# A nanobody against the DNA polymerase ligase N-terminal domain

A single threonine, on a strand of the target, touches three residues of the starting nanobody. Hydrophobic side chains and an aspartate lie beside it, with several arginines nearby. The target is an Actinoplanes protein containing a DNA polymerase ligase N-terminal domain, and the sequence may cover only one domain. All structures and binding effects are predictions, not measurements, and may be mistaken.

Target: MEPAFVLHDHRKPRPHFDLRLEEDGVLRSWAVPRGLPTDPARNRLAVAVPDHDLDHLTYTDADKSIADIGWWQEEDRNDKRIVFTLHGRDGSHRYALIHTDGVNWLLHRTKEQPR

Starting nanobody: QVQLQESGGGLVQPGGSLRLSCAASGRTLSNAYKSWFRQAPGKEREFVAVAFRRNNGTFYADSVQGRFTVSRDDAKNTVYLQMNSLKPEDTAVYYCAISLTNAFDDDYDYWGQGTQVTVSS

The predicted pose of the binder on its target:
């Protein structure tokens, strides 16, 4: 089974997105205040948050909706970096998450993209 | 008032090297993200490199990875960009930028005035 991902559009405490990647039986999660980057020249902040149970994959409420959902593929990993492809509703896009300090990560859209 | 001043730009042949410096004054900026951006004529400003405020980490734009090295000397309140194997495509005004918080959405607290780098035969 390919691991799932969801991008939640979340309105509290302020409007932001949550990127969640299924791994090891949980949803590893980052708050991404400005959403996924669309331009390799501009990086976004991702803030690591606690894991969620897998039931959260399709969870919605008045303040949380699904902006994108599908499956993801790891391309490369080390102790500070995950390179991955999201296969969502409207196509596939490749990103990198790079740990900077504490809960802060850098979210980068790679120049090379899958077909 | 905090001021950033870039230096070290100039005209260089393809394959050559330059070392840019960015000296900060008015405030010690050791606990800060220190970045380089560039803007070529007719193009939007683009990220080049960042030195993280902790853990000695760095990150580079795909187009400069392996050729450029960002470093910092916090005792001198200075960030550097070593540019090797320069190509005509690297021609741009290079800006240093410093953020006290996160600097990943183009929300930097301080910007330099820029230094011109021209790569031409």
């Amino acid at each position: 089974m390919e691991p799932a991902f969801v991008l939640h559009d979340h309105r509290k405490p302020r409007p932001h997105f949550d990127l969640r990647l299924e791994e090891d039986g949980v949803l590893r999660s980052w708050a991404v205040p400005r959403g996924l980057p669309t331009d390799p020249a501009r990086n976004r902040l991702a803030v690591a948050v606690p894991d969620h149970d897998l039931d959260h994959l399709t969870y919605t409420d008045a303040d949380k909706s699904i902006a994108d959902i599908g499956w993801w593929q790891e391309e490369d990993r080390n102790d500070k970096r995950i390179v991955f492809t999201l296969h969502g509703r409207d196509g596939s896009h490749r990103y990198a998450l790079i740990h900077t300090d504490g809960v802060n990560w850098l979210l980068h859209r790679t120049k090379e993209q899958p077909r | 008032q905090v001021q950033l001043q870039e230096s070290g730009g100039g005209l260089v042949q393809p394959g050559g090297s330059l070392r840019l410096s960015c000296a900060a004054s008015g405030r010690t900026l050791s606990n800060a993200y220190k970045s380089w951006f560039r803007q070529a004529p007719g193009k939007e400003r683009e990220f080049v490199a960042v030195a993280f405020r902790r853990n000695n980490g760095t990150f580079y734009a795909d187009s400069v990875q392996g050729r450029f090295t960002v470093s910092r000397d916090d005792a001198k309140n200075t960030v550097y960009l070593q540019m090797n194997s320069l190509k005509p495509e690297d021609t741009a005004v290079y800006y240093c930028a410093i953020s006290l918080t996160n600097a990943f959405d183009d929300d930097y607290d301080y910007w330099g005035q820029g230094t011109q780098v021209t790569v031409s035969s």

Numbering is sequential along each chain, with no antibody scheme applied. Each mutant carries one change and is compared with the reference, the best design up to that point.

## CDR2 and the acidic stretch of CDR3

F52Y gives a far poorer predicted binder. In the reference, Phe52 of CDR2 rests on target Ile98 and Thr100, whereas the mutant cannot be placed reliably. The added hydroxyl may lack room or a hydrogen-bond partner on this largely nonpolar surface.

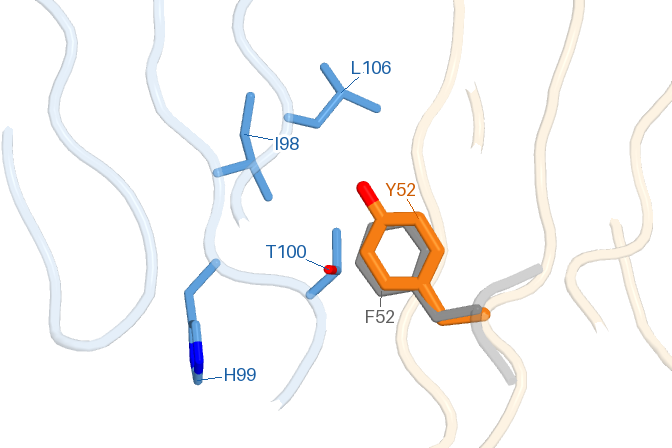
F52Y on the reference pose near target Ile98, Thr100 and Leu106, with the old side chain gray, the new one orange and target residues blue. Dashes in these pictures mark polar contacts in a single prediction; the description keeps to bonds found in a majority of the models.

With D105Q, the modelled interaction gets much weaker. Asp105 in CDR3 forms a salt bridge with target Arg44, and the glutamine mutant has no dependable pose. Glutamine can still hydrogen-bond, so the missing negative charge is a likely cause.

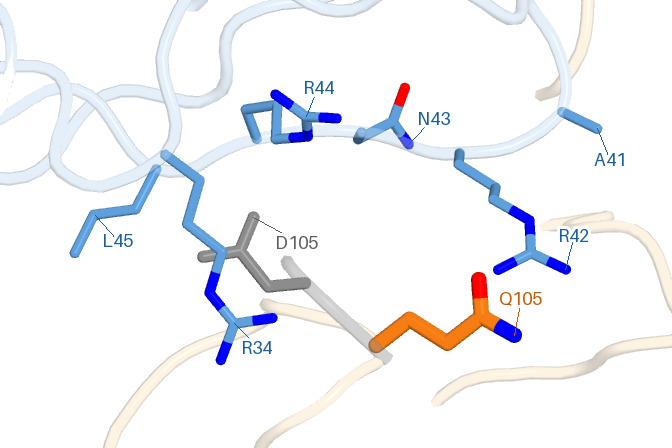
D105Q overlaid on the reference pose, beside target Arg34 and Arg44.

R53P leaves predicted binding about the same. The salt bridge from Arg53 in CDR2 to target Asp101 gives way to simple contact with the proline ring, and binder Tyr33 loses its hydrogen bond to that aspartate. These polar links appear to add little, or the stiffer loop may offset their loss. The reference keeps its arginine.

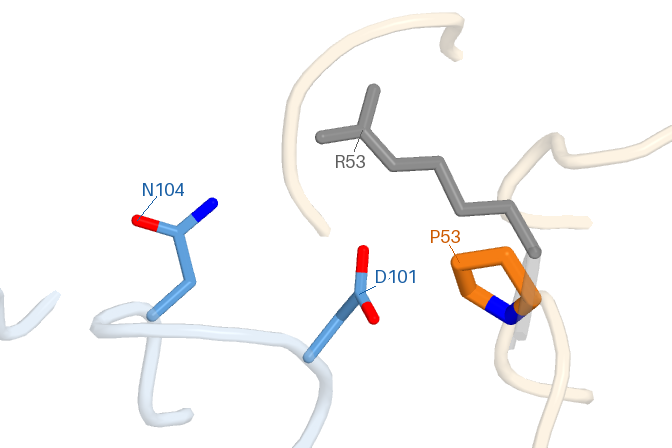
R53P with target Asp101 and Asn104.

D106Y is disfavored by the calculation. Asp106 in CDR3 pairs with the charge of target Arg42, while tyrosine only lies against that side chain. An aromatic ring can interact well with arginine, but here it seems an inadequate substitute for the salt bridge.

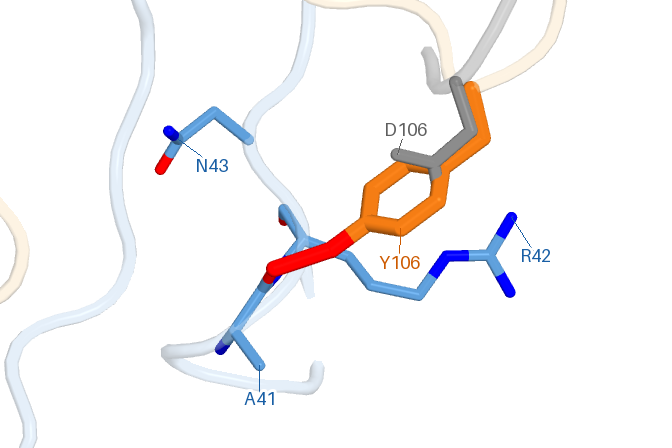
D106Y beside target Ala41, Arg42 and Asn43.

The F59I mutant is a much poorer predicted binder. Phe59 in CDR2 spans target Ile98, Leu106 and His108, and with isoleucine the binding mode becomes uncertain. A smaller, branched side chain probably cannot cover this patch as a flat ring does.

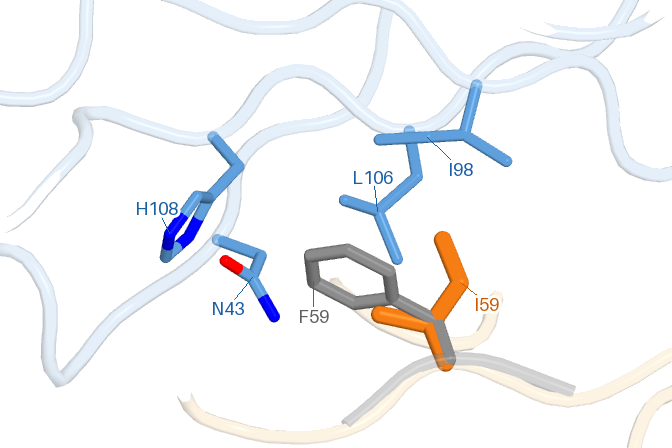
F59I placed on the reference pose, with target Ile98, Leu106 and His108.

## The CDR2 turn and the middle of CDR3

With N55Q, the modelled interaction gets stronger, and this mutant becomes the reference. Asn55 in CDR2 hydrogen-bonds to the backbone of target Thr100, but the longer Gln55 makes no lasting contact with the target. Instead, binder Asn56 bonds to that backbone and uses its own backbone to bond to target Lys80, while binder Arg53 settles against target Asp101. The gain therefore seems indirect, arising from a better seating of the loop.

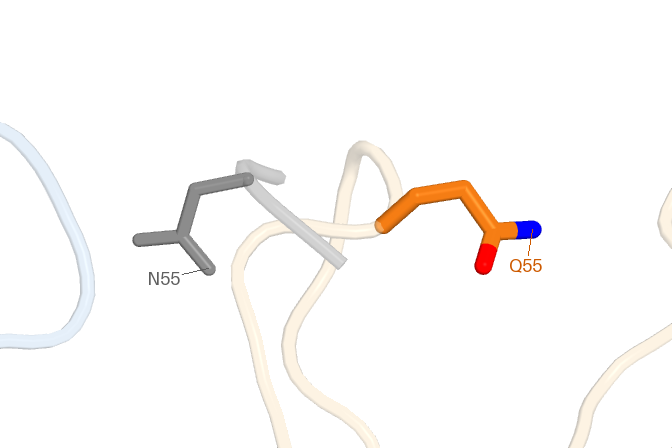
N55Q with the earlier binder laid onto the new pose, where no target residue is near enough to be drawn.

D105Y is strongly disfavored by the calculation. In the new reference, binder Asp105 touches target Arg34 and forms salt bridges with both it and Arg44. The tyrosine mutant yields no trustworthy complex. Glutamine and tyrosine differ greatly in shape but are both neutral, which again points to the charge.

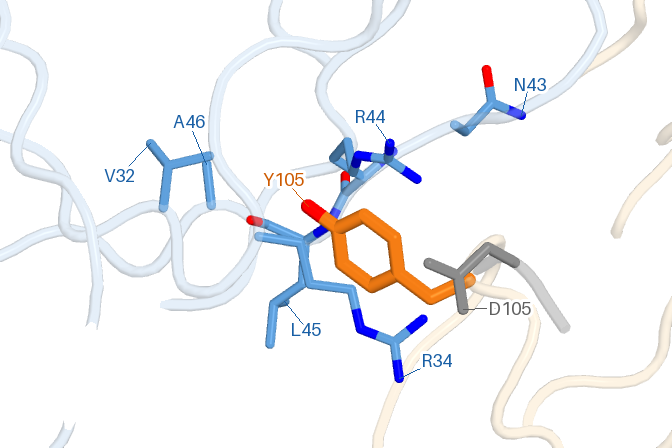
D105Y overlaid on the reference pose, near target Arg34, Arg44 and Leu45.

R54K makes essentially no difference to the modelled interaction and is not carried forward. Arg54 in CDR2 forms a salt bridge with target Asp101, whereas lysine finds no steady partner. That bridge appears dispensable, perhaps because binder Arg53 lies against the same aspartate.

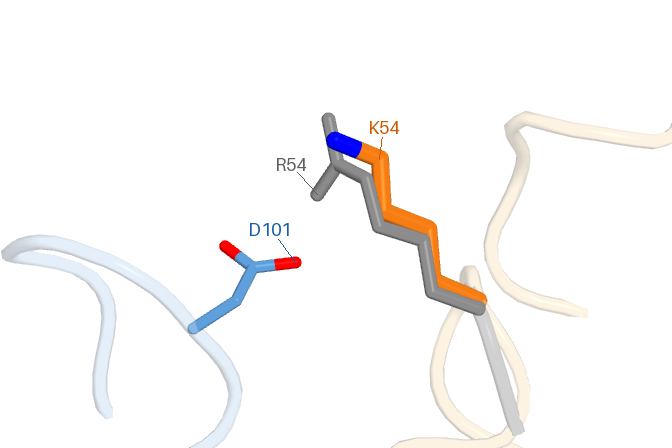
R54K and target Asp101.

F104W produces a far poorer predicted binder. Phe104 in CDR3 sits among target Asn43, Leu45, Thr100 and Leu106, and the mutant's position on the target is unresolved. Tryptophan keeps the aromatic character, so its larger double ring may simply not fit.

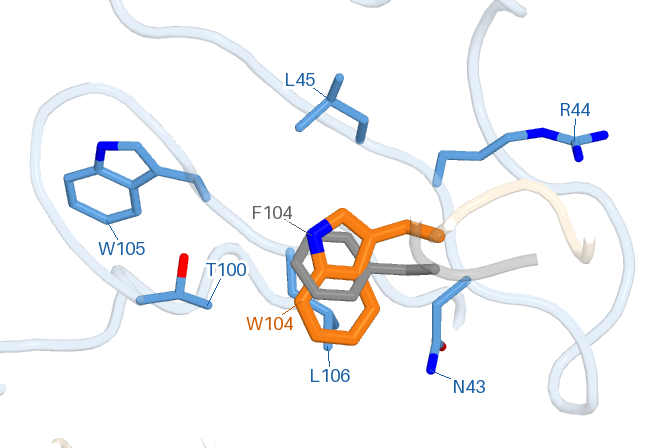
F104W among target Asn43, Leu45, Thr100 and Leu106.

After D107L, the modelled interaction is much weaker. Asp107 in CDR3 forms a salt bridge with target Arg34, and no convincing pose emerges with leucine. Putting a nonpolar group in place of a carboxylate probably suits this basic region badly.

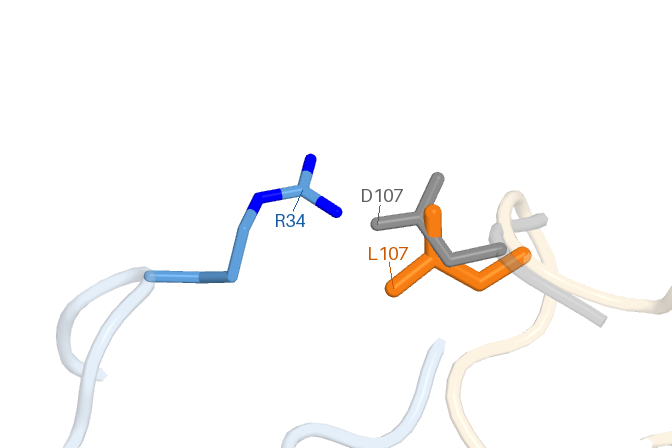
D107L next to target Arg34.

The calculation heavily disfavors N56Y. Asn56 in CDR2 holds the hydrogen bonds to target Lys80 and the Thr100 backbone that appeared with N55Q, while the tyrosine mutant has no well-defined placement. A bulky ring is unlikely to reproduce the short reach of the amide and may also distort the turn.

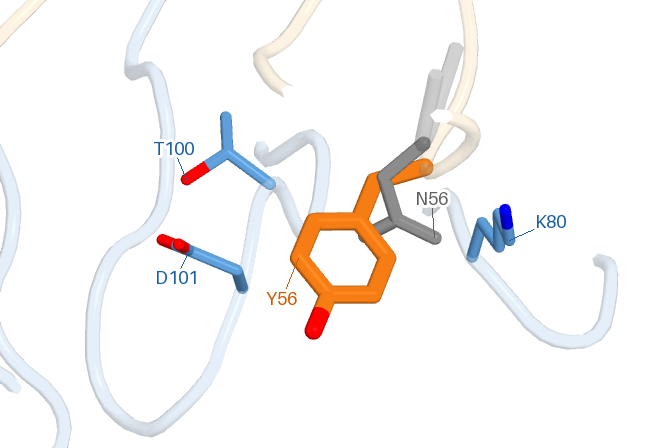
N56Y with target Lys80, Thr100 and Asp101.

## The target surface at Ile98 and Thr100

F52L gives a much poorer predicted binder. Binder Phe52 still lies on target Ile98 and Thr100 in the reference, and the leucine mutant is not docked with any certainty. Hydrophobic character alone appears insufficient here.

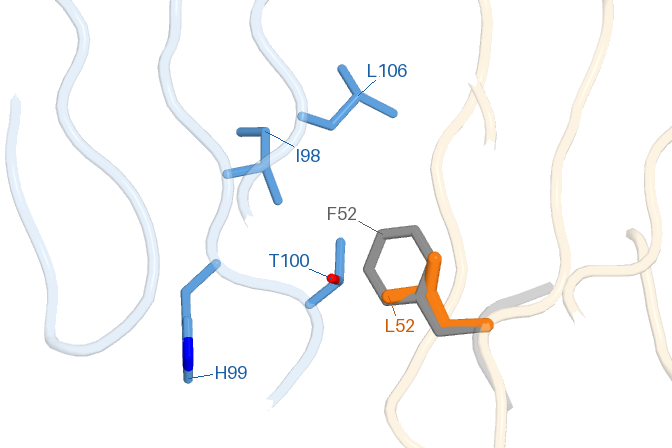
F52L laid onto the reference pose, by target Ile98, Thr100 and Leu106.

With F52S, the modelled interaction gets far weaker, again without a reliable pose. Serine is small and polar, and would probably leave uncovered the target surface that lies under the phenyl ring.

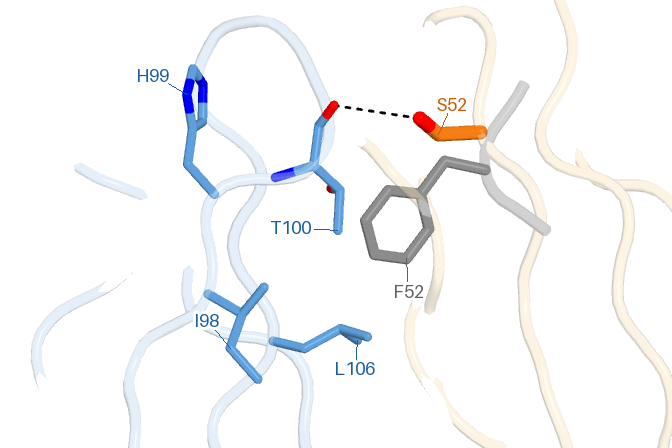
F52S near target Ile98, His99 and Thr100.

F52V is also strongly disfavored by the calculation, and its binding mode is uncertain. Valine is nonpolar but presumably too short to span target Ile98 and Thr100. Taken with the tyrosine, leucine and serine mutants, this suggests that the site needs the size and flatness of a phenyl ring, without a polar tip.

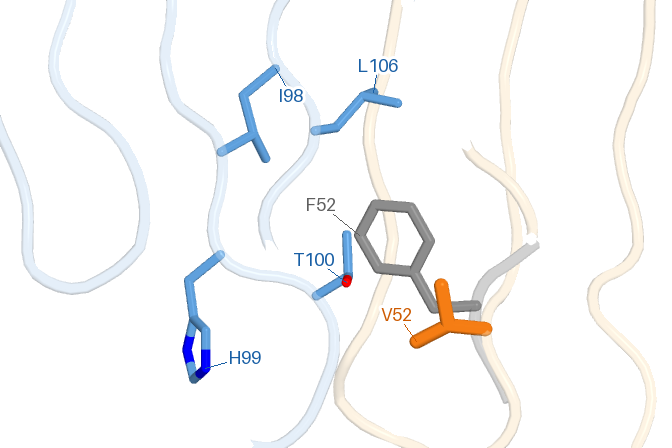
F52V near target Ile98, Thr100 and Leu106.

## CDR3 and CDR1 around target Asn104

The N102P mutant is a better predicted binder and becomes the reference. Asn102 in CDR3 touches target Leu45 and Asn104 and hydrogen-bonds to the latter. Proline keeps both contacts but gives up the hydrogen bond, and binder Asp105 no longer presses against target Arg34, although their salt bridge remains. The contacts alone do not explain the gain. Proline may hold the loop in a suitable shape, and its nonpolar ring may be a better neighbor for the leucine.

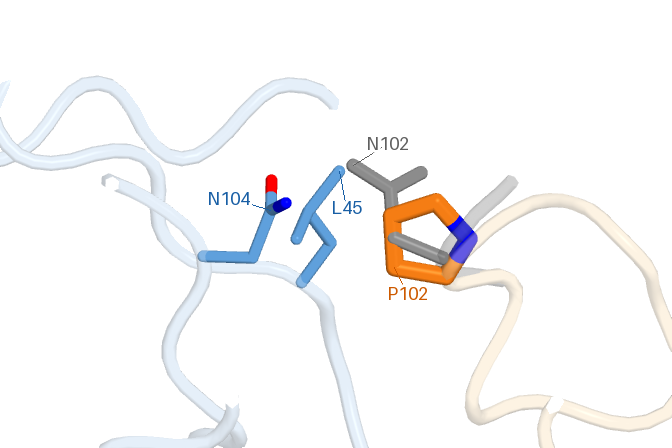
N102P against target Leu45 and Asn104.

With Y33M, the modelled interaction gets far weaker. Tyr33 in CDR1 leans on target Thr100 and hydrogen-bonds to it and to Asp101, whereas the methionine mutant cannot be positioned with confidence. Methionine has neither the ring nor the hydroxyl, and this mutant does not separate their contributions.

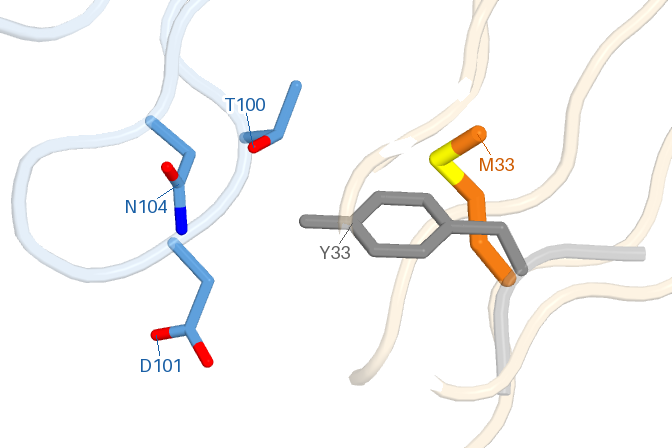
Y33M with target Thr100, Asp101 and Asn104.

## The whole interface

The best design carries N55Q and N102P. It is a far better predicted binder than the starting nanobody, although its modelled interface is only moderately certain.

Final nanobody: QVQLQESGGGLVQPGGSLRLSCAASGRTLSNAYKSWFRQAPGKEREFVAVAFRRQNGTFYADSVQGRFTVSRDDAKNTVYLQMNSLKPEDTAVYYCAISLTPAFDDDYDYWGQGTQVTVSS

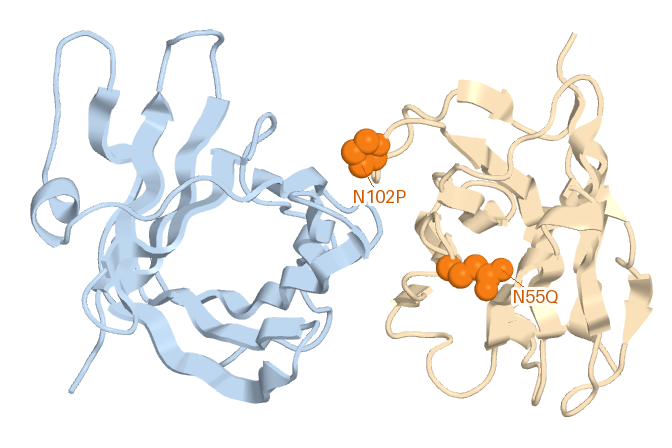
The final complex, with the target pale blue, the binder pale orange and the side chains changed by N55Q and N102P as orange spheres.

The predictions favor a closely fitted aromatic core. Binder Phe52 and Phe59 cover target Ile98 and its neighbors, binder Phe104 sits by target Leu45 and Leu106, and binder Tyr33 combines packing with hydrogen bonds at target Thr100 and Asp101. Every replacement tried at these positions is strongly disfavored, whether larger, smaller or more polar.

Facing target Arg34, Arg42 and Arg44, the calculation favors aspartates at binder positions 105, 106 and 107, and the neutral replacements tried are best avoided. In the final model, binder Asp105 pairs with target Arg34 and binder Asp106 with target Arg42. Binder Asp107 no longer shows a steady contact, so the overall negative charge may matter as much as any particular pairing. By contrast, either CDR2 salt bridge to target Asp101 can be lost singly with little predicted effect.

In the loops, the predictions favor a compact asparagine at binder position 56 to reach the target Thr100 backbone, glutamine beside it at 55, and proline at 102. Both gains may come from loop shape, since neither new side chain adds a target partner. The framework also touches the target, through binder Glu46 and Phe47 at target Ala41 and binder Asp62 at target His108 and Lys111, but its side-chain preferences remain untested.